# Side-chain swaps in an antibody against a Nocardia CSD protein

The starting design is an antibody Fv, with a heavy chain (HC) and a light chain (LC), set against the strands and loops of a CSD domain-containing protein from Nocardia. All structures and binding effects here come from evaluating computer models, not from measurement.

Target: MAKTTTAQQTESYGTVVWFDAAKGFGFIAPVDRRSIPVFVEFSNIELPGYRTLVAGQAVTFVRSFGRNGVEATRVRPITPG

Starting design: VH: EVKLVESGGGLVKPGGSLKLSCAASGFTSRFGPMSWVRQTADKRLEWVASIYGEDYTLYSGSVKGRFTISRDIARNILYLQMSSLRSEDTAMYYCARNKEGSSALGYWGQGTLVTVSA VL: DVVVTQTPLSLPVSLGDQASISCRSSQSELDSDSLTQLEWYLQKPGQSPKLLIYKTSNRASGVPDRFSGSGSGTDFTLKISRVEAEDLGVYYCFQITYYSATFGGGTKLEIK

Here is the predicted structure of the unmutated complex.
């Protein structure tokens, strides 16, 4: 069972619910339990070069408190192996 | 100009059904989160349901299993299908939409009144 | 699970007074995994609620600087430094956690 404590935050798994590529923000639904989706801004997407997401995309992320409230940070698309 | 207009409220008997609509206009994103919030006669506010993107839905415990939130993305309309209505569902139902880039409910409609009475 | 308690329920003031409204949340055994966002809304007579403050202390567009929000953890406060007639109405806090979104019971700001 993954711990979600603030001091020892581990990466969470999620699915992108929606992302507005033009405005650079969207929401990620954590997969471990149906909960309120987490806001993501393009600046928190860790991709070389092109930083966008698409609905349905699997990602890892970390929850933290940001400028607009709780948001997803260190967002990384998952490449199925 | 940003505008949210609710409709479909009315008088209904306990156990009945009713479908609310909210027409949204003036938003550049069709997928932004939307919610229903209700206000009872004693002025208490209660979050009812939210929809994120096309079909990621969340419900308060008081309505789960009885209400269904949905949306028509192309027409920019939010719906609330209410079933198995009870007297405690009597309220003014507001449509709300998130402030862009935020989780806060930045835009509210005028509300539509639902009365559940025998 | 989360109960949000707002005090006072009624706050009679004279114009020009300072007003202070408290919002306190309960957490079952302090589930510390939850991150909390707190917002304030004002509903003027005959109108829909309007967003006043988001993320505890940020004023929404058009909100005068006489409104200020503060707090952390389970205790939050809205202050109005000089109440004007346009400030009258019912104030609601709204707490968003990982799993829940809950309004406080409201505080009616009214003239003595």
């Amino acid at each position: 069972m993954a711990k979600t404590t603030t001091a020892q935050q581990t990466e969470s798994y999620g699915t992108v619910v929606w992302f507005d590529a033009a405005k650079g923000f969207g929401f990620i639904a954590p997969v471990d339990r149906r909960s309120i989706p987490v806001f993501v801004e393009f600046s928190n997407i860790e991709l070389p070069g092109y930083r966008t997401l698409v609905a349905g995309q699997a990602v890892t992320f970390v929850r933290s408190f940001g400028r607009n409230g709780v948001e997803a940070t260190r967002v990384r698309p998952i490449t199925p192996g | 100009e940003v505008k949210l207009v609710e409709s479909g409220g009315g008088l209904v008997k306990p156990g009945g059904s009713l479908k609310l609509s909210c027409a949204a206009s003036g938003f550049t994103s069709r997928f932004g989160p939307m919610s229903w919030v209700r206000q009872t006669a004693d002025k208490r506010l209660e979050w009812v349901a939210s929809i994120y993107g096309e079909d990621y839905t969340l419900y308060s415990g008081s309505v789960k299993g009885r209400f269904t939130i949905s949306r028509d993305i192309a027409r920019n309309i939010l719906y609330l299908q209410m079933s198995s209505l009870r007297s405690e569902d009597t309220a003014m139902y507001y449509c709300a939409r998130n402030k862009e880039g935020s989780s806060a409910l930045g835009y509210w409609g005028q509300g539509t009144l639902v009365t559940v009475s025998a | 699970d989360v109960v949000v308690t707002q005090t006072p329920l009624s706050l009679p003031v004279s114009l020009g007074d300072q007003a202070s409204i408290s919002c306190r949340s309960s957490q079952s055994e302090l589930d510390s995994d939850s991150l909390t966002q707190l917002e304030w809304y004002l509903q003027k007579p005959g109108q829909s609620p309007k967003l006043l403050i988001y993320k505890t202390s940020n004023r929404a567009s058009g909100v005068p600087d006489r409104f200020s929000g503060s707090g952390s953890g389970t205790d939050f406060t809205l202050k109005i430094s000089r109440v004007e007639a346009e400030d009258l109405g019912v104030y609601y806090c709204f707490q968003i956690t990982y799993y829940s979104a809950t309004f406080g019971g409201g505080t009616k700001l009214e003239i003595k």

Numbering is sequential along each chain. HC CDR1 and CDR2 cover target Val17, Trp18, Phe27 and the Arg34–Pro37 loop. The LC meets that loop too, along with target Arg63–Val70. Each mutant is built on and compared with the template, the best design so far.

## HC Ser29Lys + HC Tyr52Leu + LC Leu35Val

HC Ser29 grazes target Trp18 and Asp20, HC Tyr52 rests on Phe27 and Pro37, and LC Leu35 meets Arg63, Ser64 and Val70. What follows from swapping all three?

Result: Predicted affinity falls sharply, and the antibody cannot be placed reliably. Shrinking two packing residues may leave gaps, but no swap is isolated.

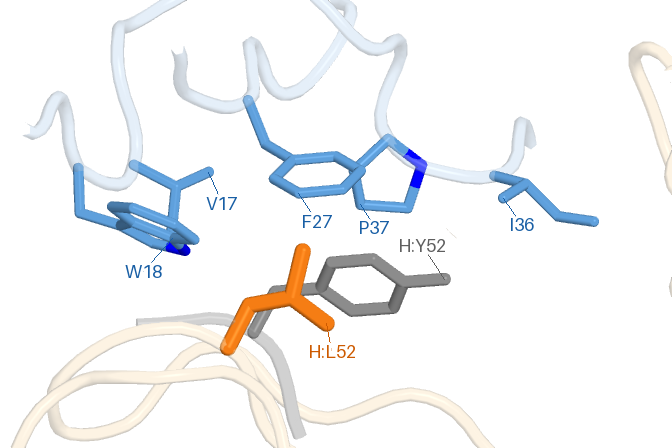
HC Tyr52Leu near target Phe27 and Pro37, with the old side chain gray, the new orange and target residues blue. Throughout, dashed lines are the polar contacts of just the one model drawn; the description keeps to bonds found in a majority of the models.

## HC Ser29Lys + HC Tyr52Val + LC Thr97Ile

LC Thr97 only brushes target Ile36. What if it becomes isoleucine, alongside HC Lys29 and a valine in place of HC Tyr52?

Result: The mutant comes out far behind in the prediction, its position uncertain. The lysine and the lost ring, both shared with the previous mutant, are suspects.

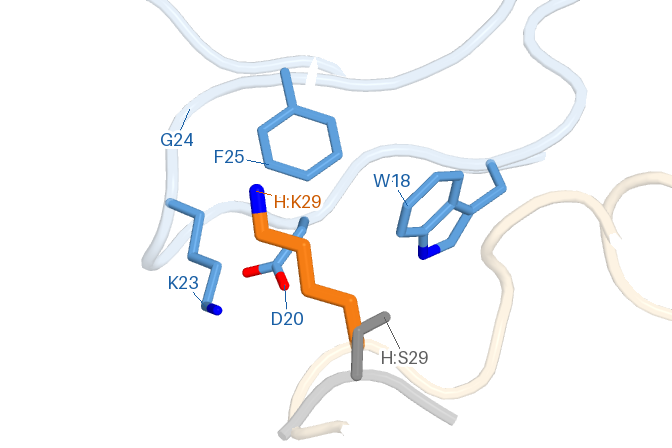
HC Ser29Lys, overlaid on the template's pose, near target Trp18 and Asp20.

## HC Pro33Phe + LC Ser32Tyr

HC Pro33 lies against target Phe27, while LC Ser32 has no lasting contact. How do aromatic rings fare here?

Result: The pair is computed to be strongly unfavorable, with no dependable binding geometry. Phenylalanine may not fit the proline's space, though the tyrosine could contribute.

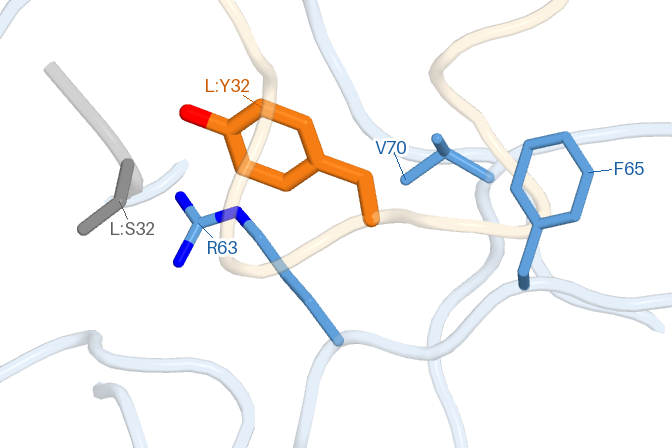
LC Ser32Tyr, overlaid on the template's pose, near target Arg63, Phe65 and Val70.

## HC Tyr52Trp + HC Tyr56Asn

Near HC Tyr52, HC Tyr56 covers target Val17, Ala29, Arg34 and Pro37 and hydrogen-bonds to the Ser35 backbone. What if one grows and the other shrinks?

Result: The modelled interface deteriorates badly, and no trustworthy arrangement emerges. Small, polar asparagine is probably a poor cover for this largely nonpolar patch.

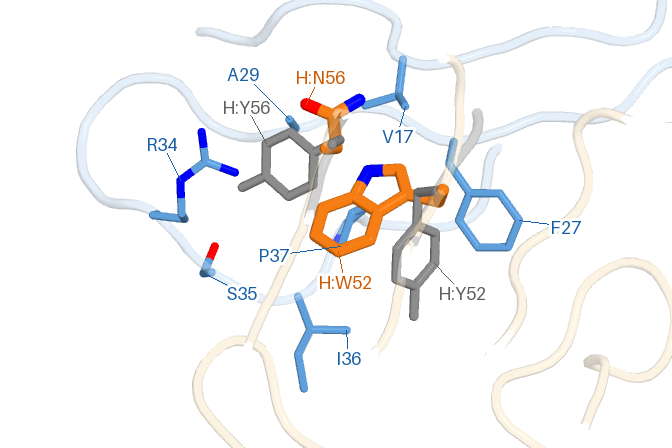
HC Tyr52Trp + HC Tyr56Asn, overlaid on the template's pose, near target Val17, Phe27 and Pro37.

## HC Glu100Asp + LC Asp33Ser

HC Glu100 skims target Lys23 and Phe25, and LC Asp33 has no steady partner. What does shortening one acid and removing the other do?

Result: Predicted affinity holds level. HC Asp100 forms a salt bridge with target Lys23 and contacts Phe25, but LC Lys55 leaves Phe65, perhaps offsetting the gain.

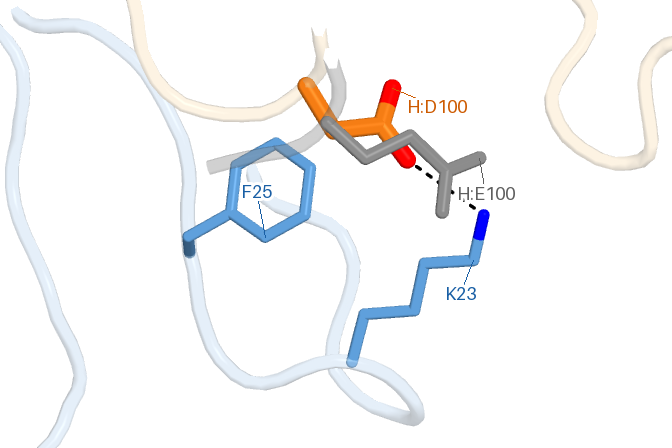
HC Glu100Asp beside target Lys23 and Phe25.

## HC Phe31Gly + HC Leu58Gln

HC Phe31 leans on target Trp18, and HC Leu58 lies along Arg34, Ser35 and Ile36. What happens without these hydrophobic side chains?

Result: The pair is predicted to strengthen binding and becomes the template. HC Gln58 hydrogen-bonds to the target's Ser35 backbone. HC Ser29 and the HC Arg30 backbone gain hydrogen bonds to target Asp20 and Trp18, respectively, although some LC contacts lapse. Glycine may let CDR1 settle closer, but the credit cannot be divided.

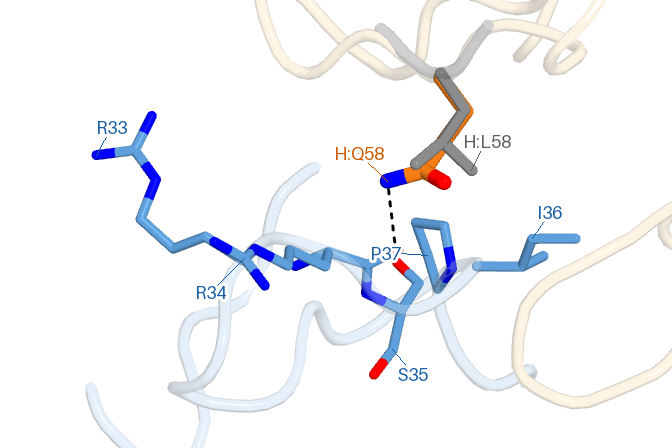
HC Leu58Gln along the target's Arg33–Pro37 loop.

## HC Gln58Asn

HC Gln58 hydrogen-bonds to the target's Ser35 backbone. How does a shorter amide compare?

Result: The prediction is essentially unchanged, so glutamine stays. Asparagine keeps the bond and touches target Ile36, suggesting that either amide serves.

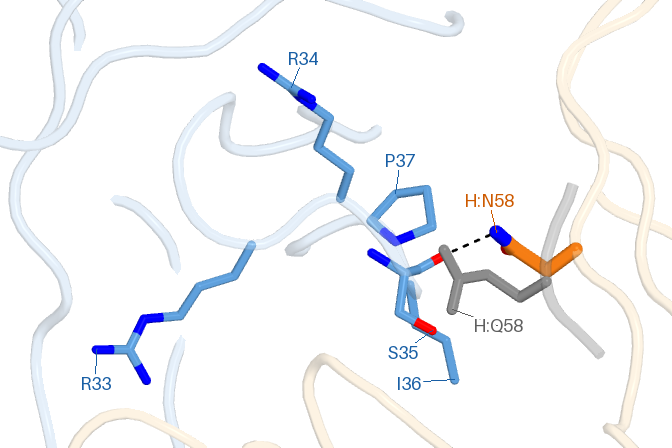
HC Gln58Asn beside target Ser35 and Ile36.

## LC Tyr98Arg

LC Tyr98 contacts target Ser35 and Arg63 and pairs backbone to backbone with Ile36. What does a positive charge do here?

Result: The swap is computed to be favorable and joins the template. The backbone bond persists, and LC Leu35 gains contact with target Arg63. The new arginine also sits near Arg63, a like charge, so the contacts do not readily explain the benefit.

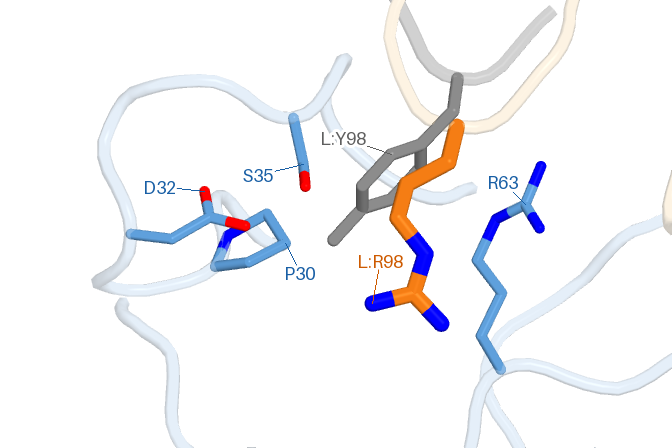
LC Tyr98Arg near target Asp32, Ser35 and Arg63.

## LC Glu29His

LC Glu29, in CDR1, makes no regular target contact. Does histidine make a difference?

Result: Predicted binding stays about the same, and the swap is not kept. Histidine finds no partner either, which likely explains the tie.

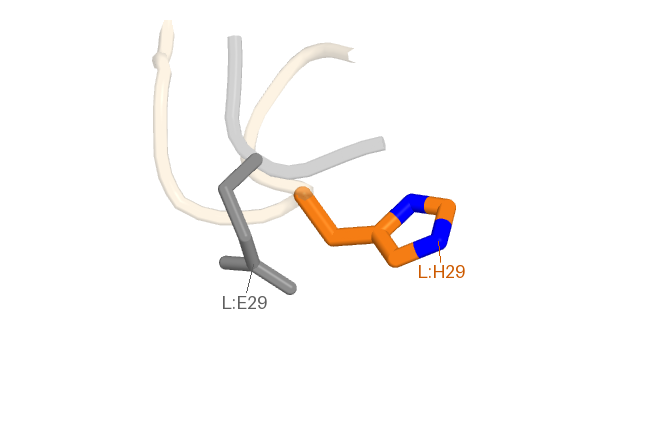
LC Glu29His, with the template overlaid on the new pose and no target residue close enough to draw.

## HC Tyr52Val + LC Arg98Asn + LC Ser100Trp

HC Tyr52 now covers target Val17, Phe27 and Pro37. LC Arg98 bonds to the Ile36 backbone, and LC Ser100 brushes Ile36. How does this trio of swaps fare?

Result: The mutant comes out behind in the prediction. Valine keeps the same partners, asparagine keeps the backbone bond, and tryptophan hardly engages. HC Arg30 loses its bond to target Trp18. That loss, valine's smaller surface or removing LC Arg98 could each matter.

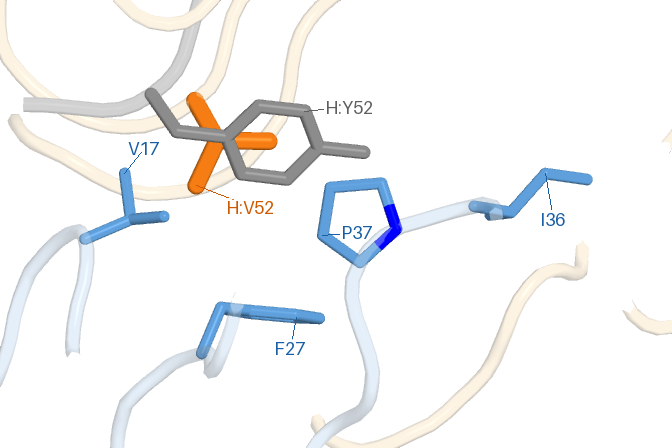
HC Tyr52Val facing target Val17, Phe27 and Pro37.

## HC Ser102Arg + LC Gln37Arg

HC Ser102 lightly touches target Phe25, Phe27 and Phe39, while LC Gln37 hydrogen-bonds to the Val70 backbone. What do two arginines bring?

Result: They are predicted to weaken binding. The Val70 bond disappears and both make only glancing contact, so they probably add bulk and charge without finding partners.

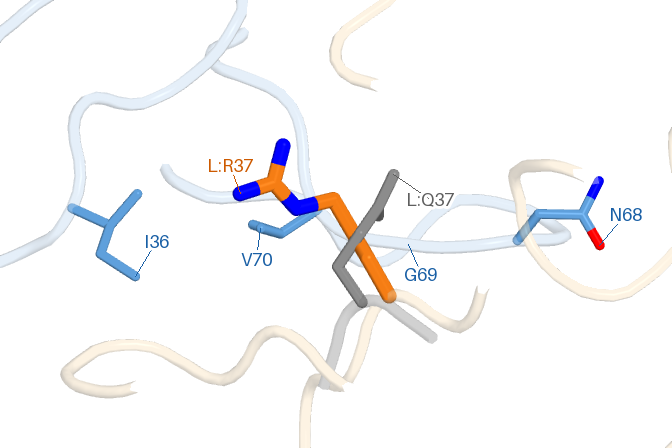
LC Gln37Arg near target Asn68, Gly69 and Val70.

## LC Asp33Tyr + LC Ser100Ala

In this template LC Asp33 forms a salt bridge with target Arg63, and LC Ser100 grazes Ile36. What if both are replaced?

Result: The modelled interface neither improves nor deteriorates appreciably, and the template stands. The bridge goes, but HC Tyr56 and LC Thr56 gain bonds to the backbone of target Ser35 and Arg67, respectively, possibly compensating.

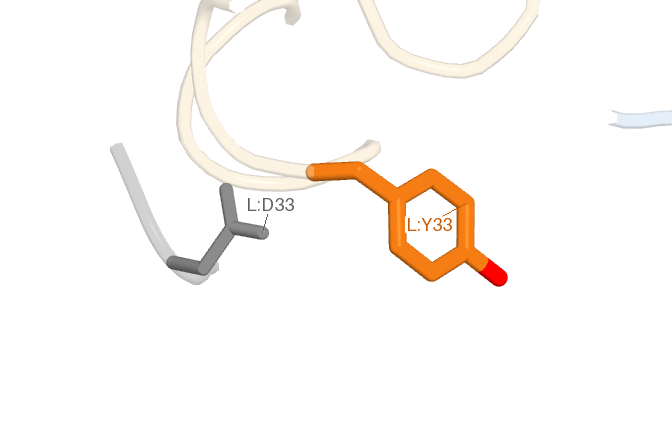
LC Asp33Tyr, with the template overlaid on the new pose and no target residue within drawing range.

## HC Gly31Lys + HC Tyr56Leu + LC Ser32Trp

The HC Gly31 backbone hydrogen-bonds to target Trp18, HC Tyr56 covers Val17, Ala29 and Pro37, and LC Ser32 is unengaged. What is the combined effect of swapping them?

Result: Predicted affinity falls steeply. Leucine keeps the tyrosine's partners and tryptophan finds none. Lysine lies against target Trp18, while the backbone bonds from HC positions 30 and 31 vanish, suggesting that a side chain here holds CDR1 away.

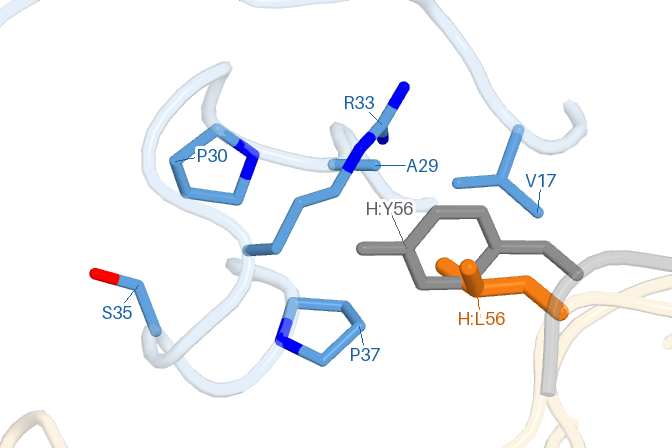
HC Tyr56Leu near target Val17, Ala29 and Pro37.

## HC Gly31Phe + HC Ser102Thr + LC Asp33Tyr

HC Gly31 bonds to target Trp18, HC Ser102 skims the target's phenylalanines, and LC Asp33 pairs with Arg63. What happens when all three are enlarged?

Result: The modelled interface deteriorates greatly. HC Phe31 contacts target Trp18, and the same backbone bonds disappear. Threonine makes little contact, and LC Tyr33 gives up the salt bridge. Since that tyrosine was tolerated earlier, position 31 is the likeliest cause.

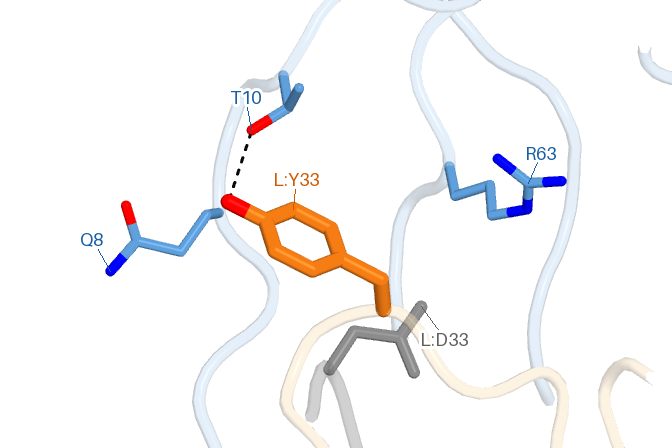
LC Asp33Tyr near target Gln8, Thr10 and Arg63.

## HC Gly53Thr

HC Gly53, in CDR2, just reaches target Val17 and Trp18. What does a branched side chain do there?

Result: This swap alone is predicted to weaken binding severely. Threonine meets target Val17, but HC Tyr56 loses that contact and LC Asp33 loses its salt bridge. Despite new hydrogen bonds nearby, the loop may need glycine's small size or flexibility.

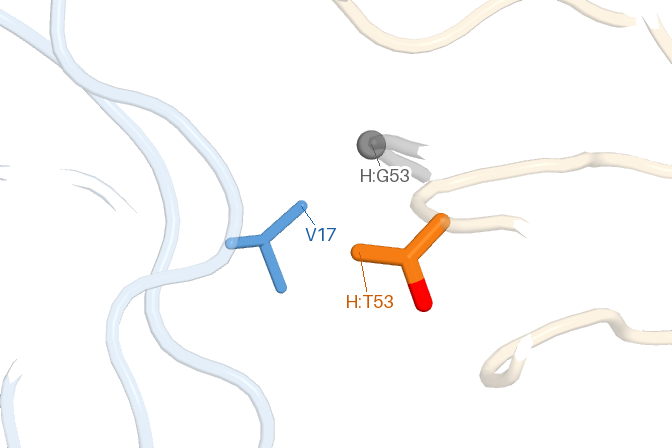
HC Gly53Thr beside target Val17, with the template overlaid on the new pose.

## HC Tyr52Trp + HC Gly101Ser + LC Tyr99Phe

HC Tyr52 rests on target Val17, Phe27 and Pro37, HC Gly101 grazes Phe25 and Phe39, and LC Tyr99 lies along Arg34 and Ser35. How do these swaps fare together?

Result: Predicted affinity rises, and all three are kept. Tryptophan also reaches target Ile36, serine settles against Phe25, and phenylalanine keeps the tyrosine's partners. HC Glu100 loses a salt bridge to target Lys23. Broader packing plausibly helps, though no swap is isolated. HC Asn56 now looks the likelier problem in the earlier HC Trp52 mutant.

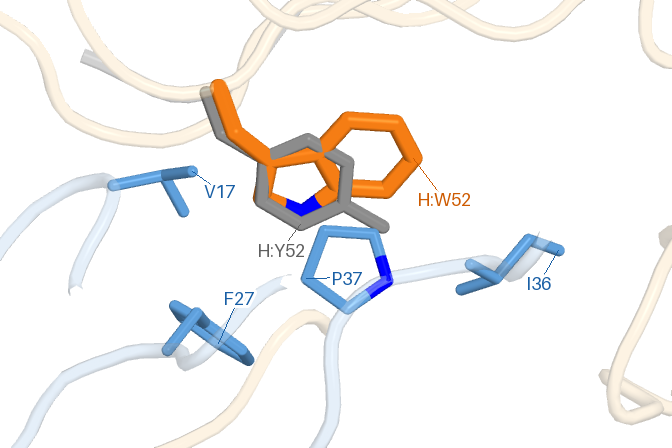
HC Tyr52Trp against target Val17, Phe27, Ile36 and Pro37.

## The final design and the target's preferences

The best design carries HC Phe31Gly + Tyr52Trp + Leu58Gln + Gly101Ser and LC Tyr98Arg + Tyr99Phe. It comes out far ahead of the start in the prediction, with a confidently modelled interface.

Final design: VH: EVKLVESGGGLVKPGGSLKLSCAASGFTSRGGPMSWVRQTADKRLEWVASIWGEDYTQYSGSVKGRFTISRDIARNILYLQMSSLRSEDTAMYYCARNKESSSALGYWGQGTLVTVSA VL: DVVVTQTPLSLPVSLGDQASISCRSSQSELDSDSLTQLEWYLQKPGQSPKLLIYKTSNRASGVPDRFSGSGSGTDFTLKISRVEAEDLGVYYCFQITRFSATFGGGTKLEIK

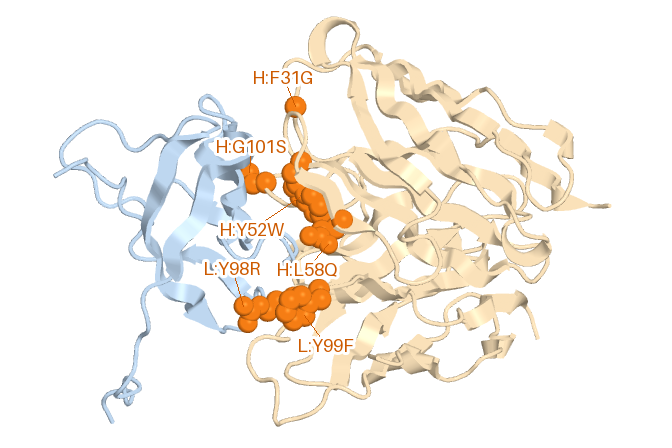
The final complex, with the target pale blue, the binder pale orange and side chains changed from the start as orange spheres.

The predictions favor large aromatics at HC 52 and 56 over the target's nonpolar patch of Val17, Phe27, Ala29 and Pro37. Compact residues suit the surroundings: glycine at HC 31 and 53, proline at HC 33, and serine at HC 101 and 103 against target Phe25 and Phe27.

The target's Arg33–Ile36 loop offers backbone hydrogen bonds, met by an amide at HC 58 and the backbone of LC 98, with an LC 99 ring alongside. Arginine is favored at LC 98, and in the final model it forms a salt bridge with target Asp32.

The models argue against threonine at HC 53 and, from combined swaps only, against bulk at HC 31 or 33, smaller residues at HC 52 or 56, lysine at HC 29, and arginines at HC 102 and LC 37.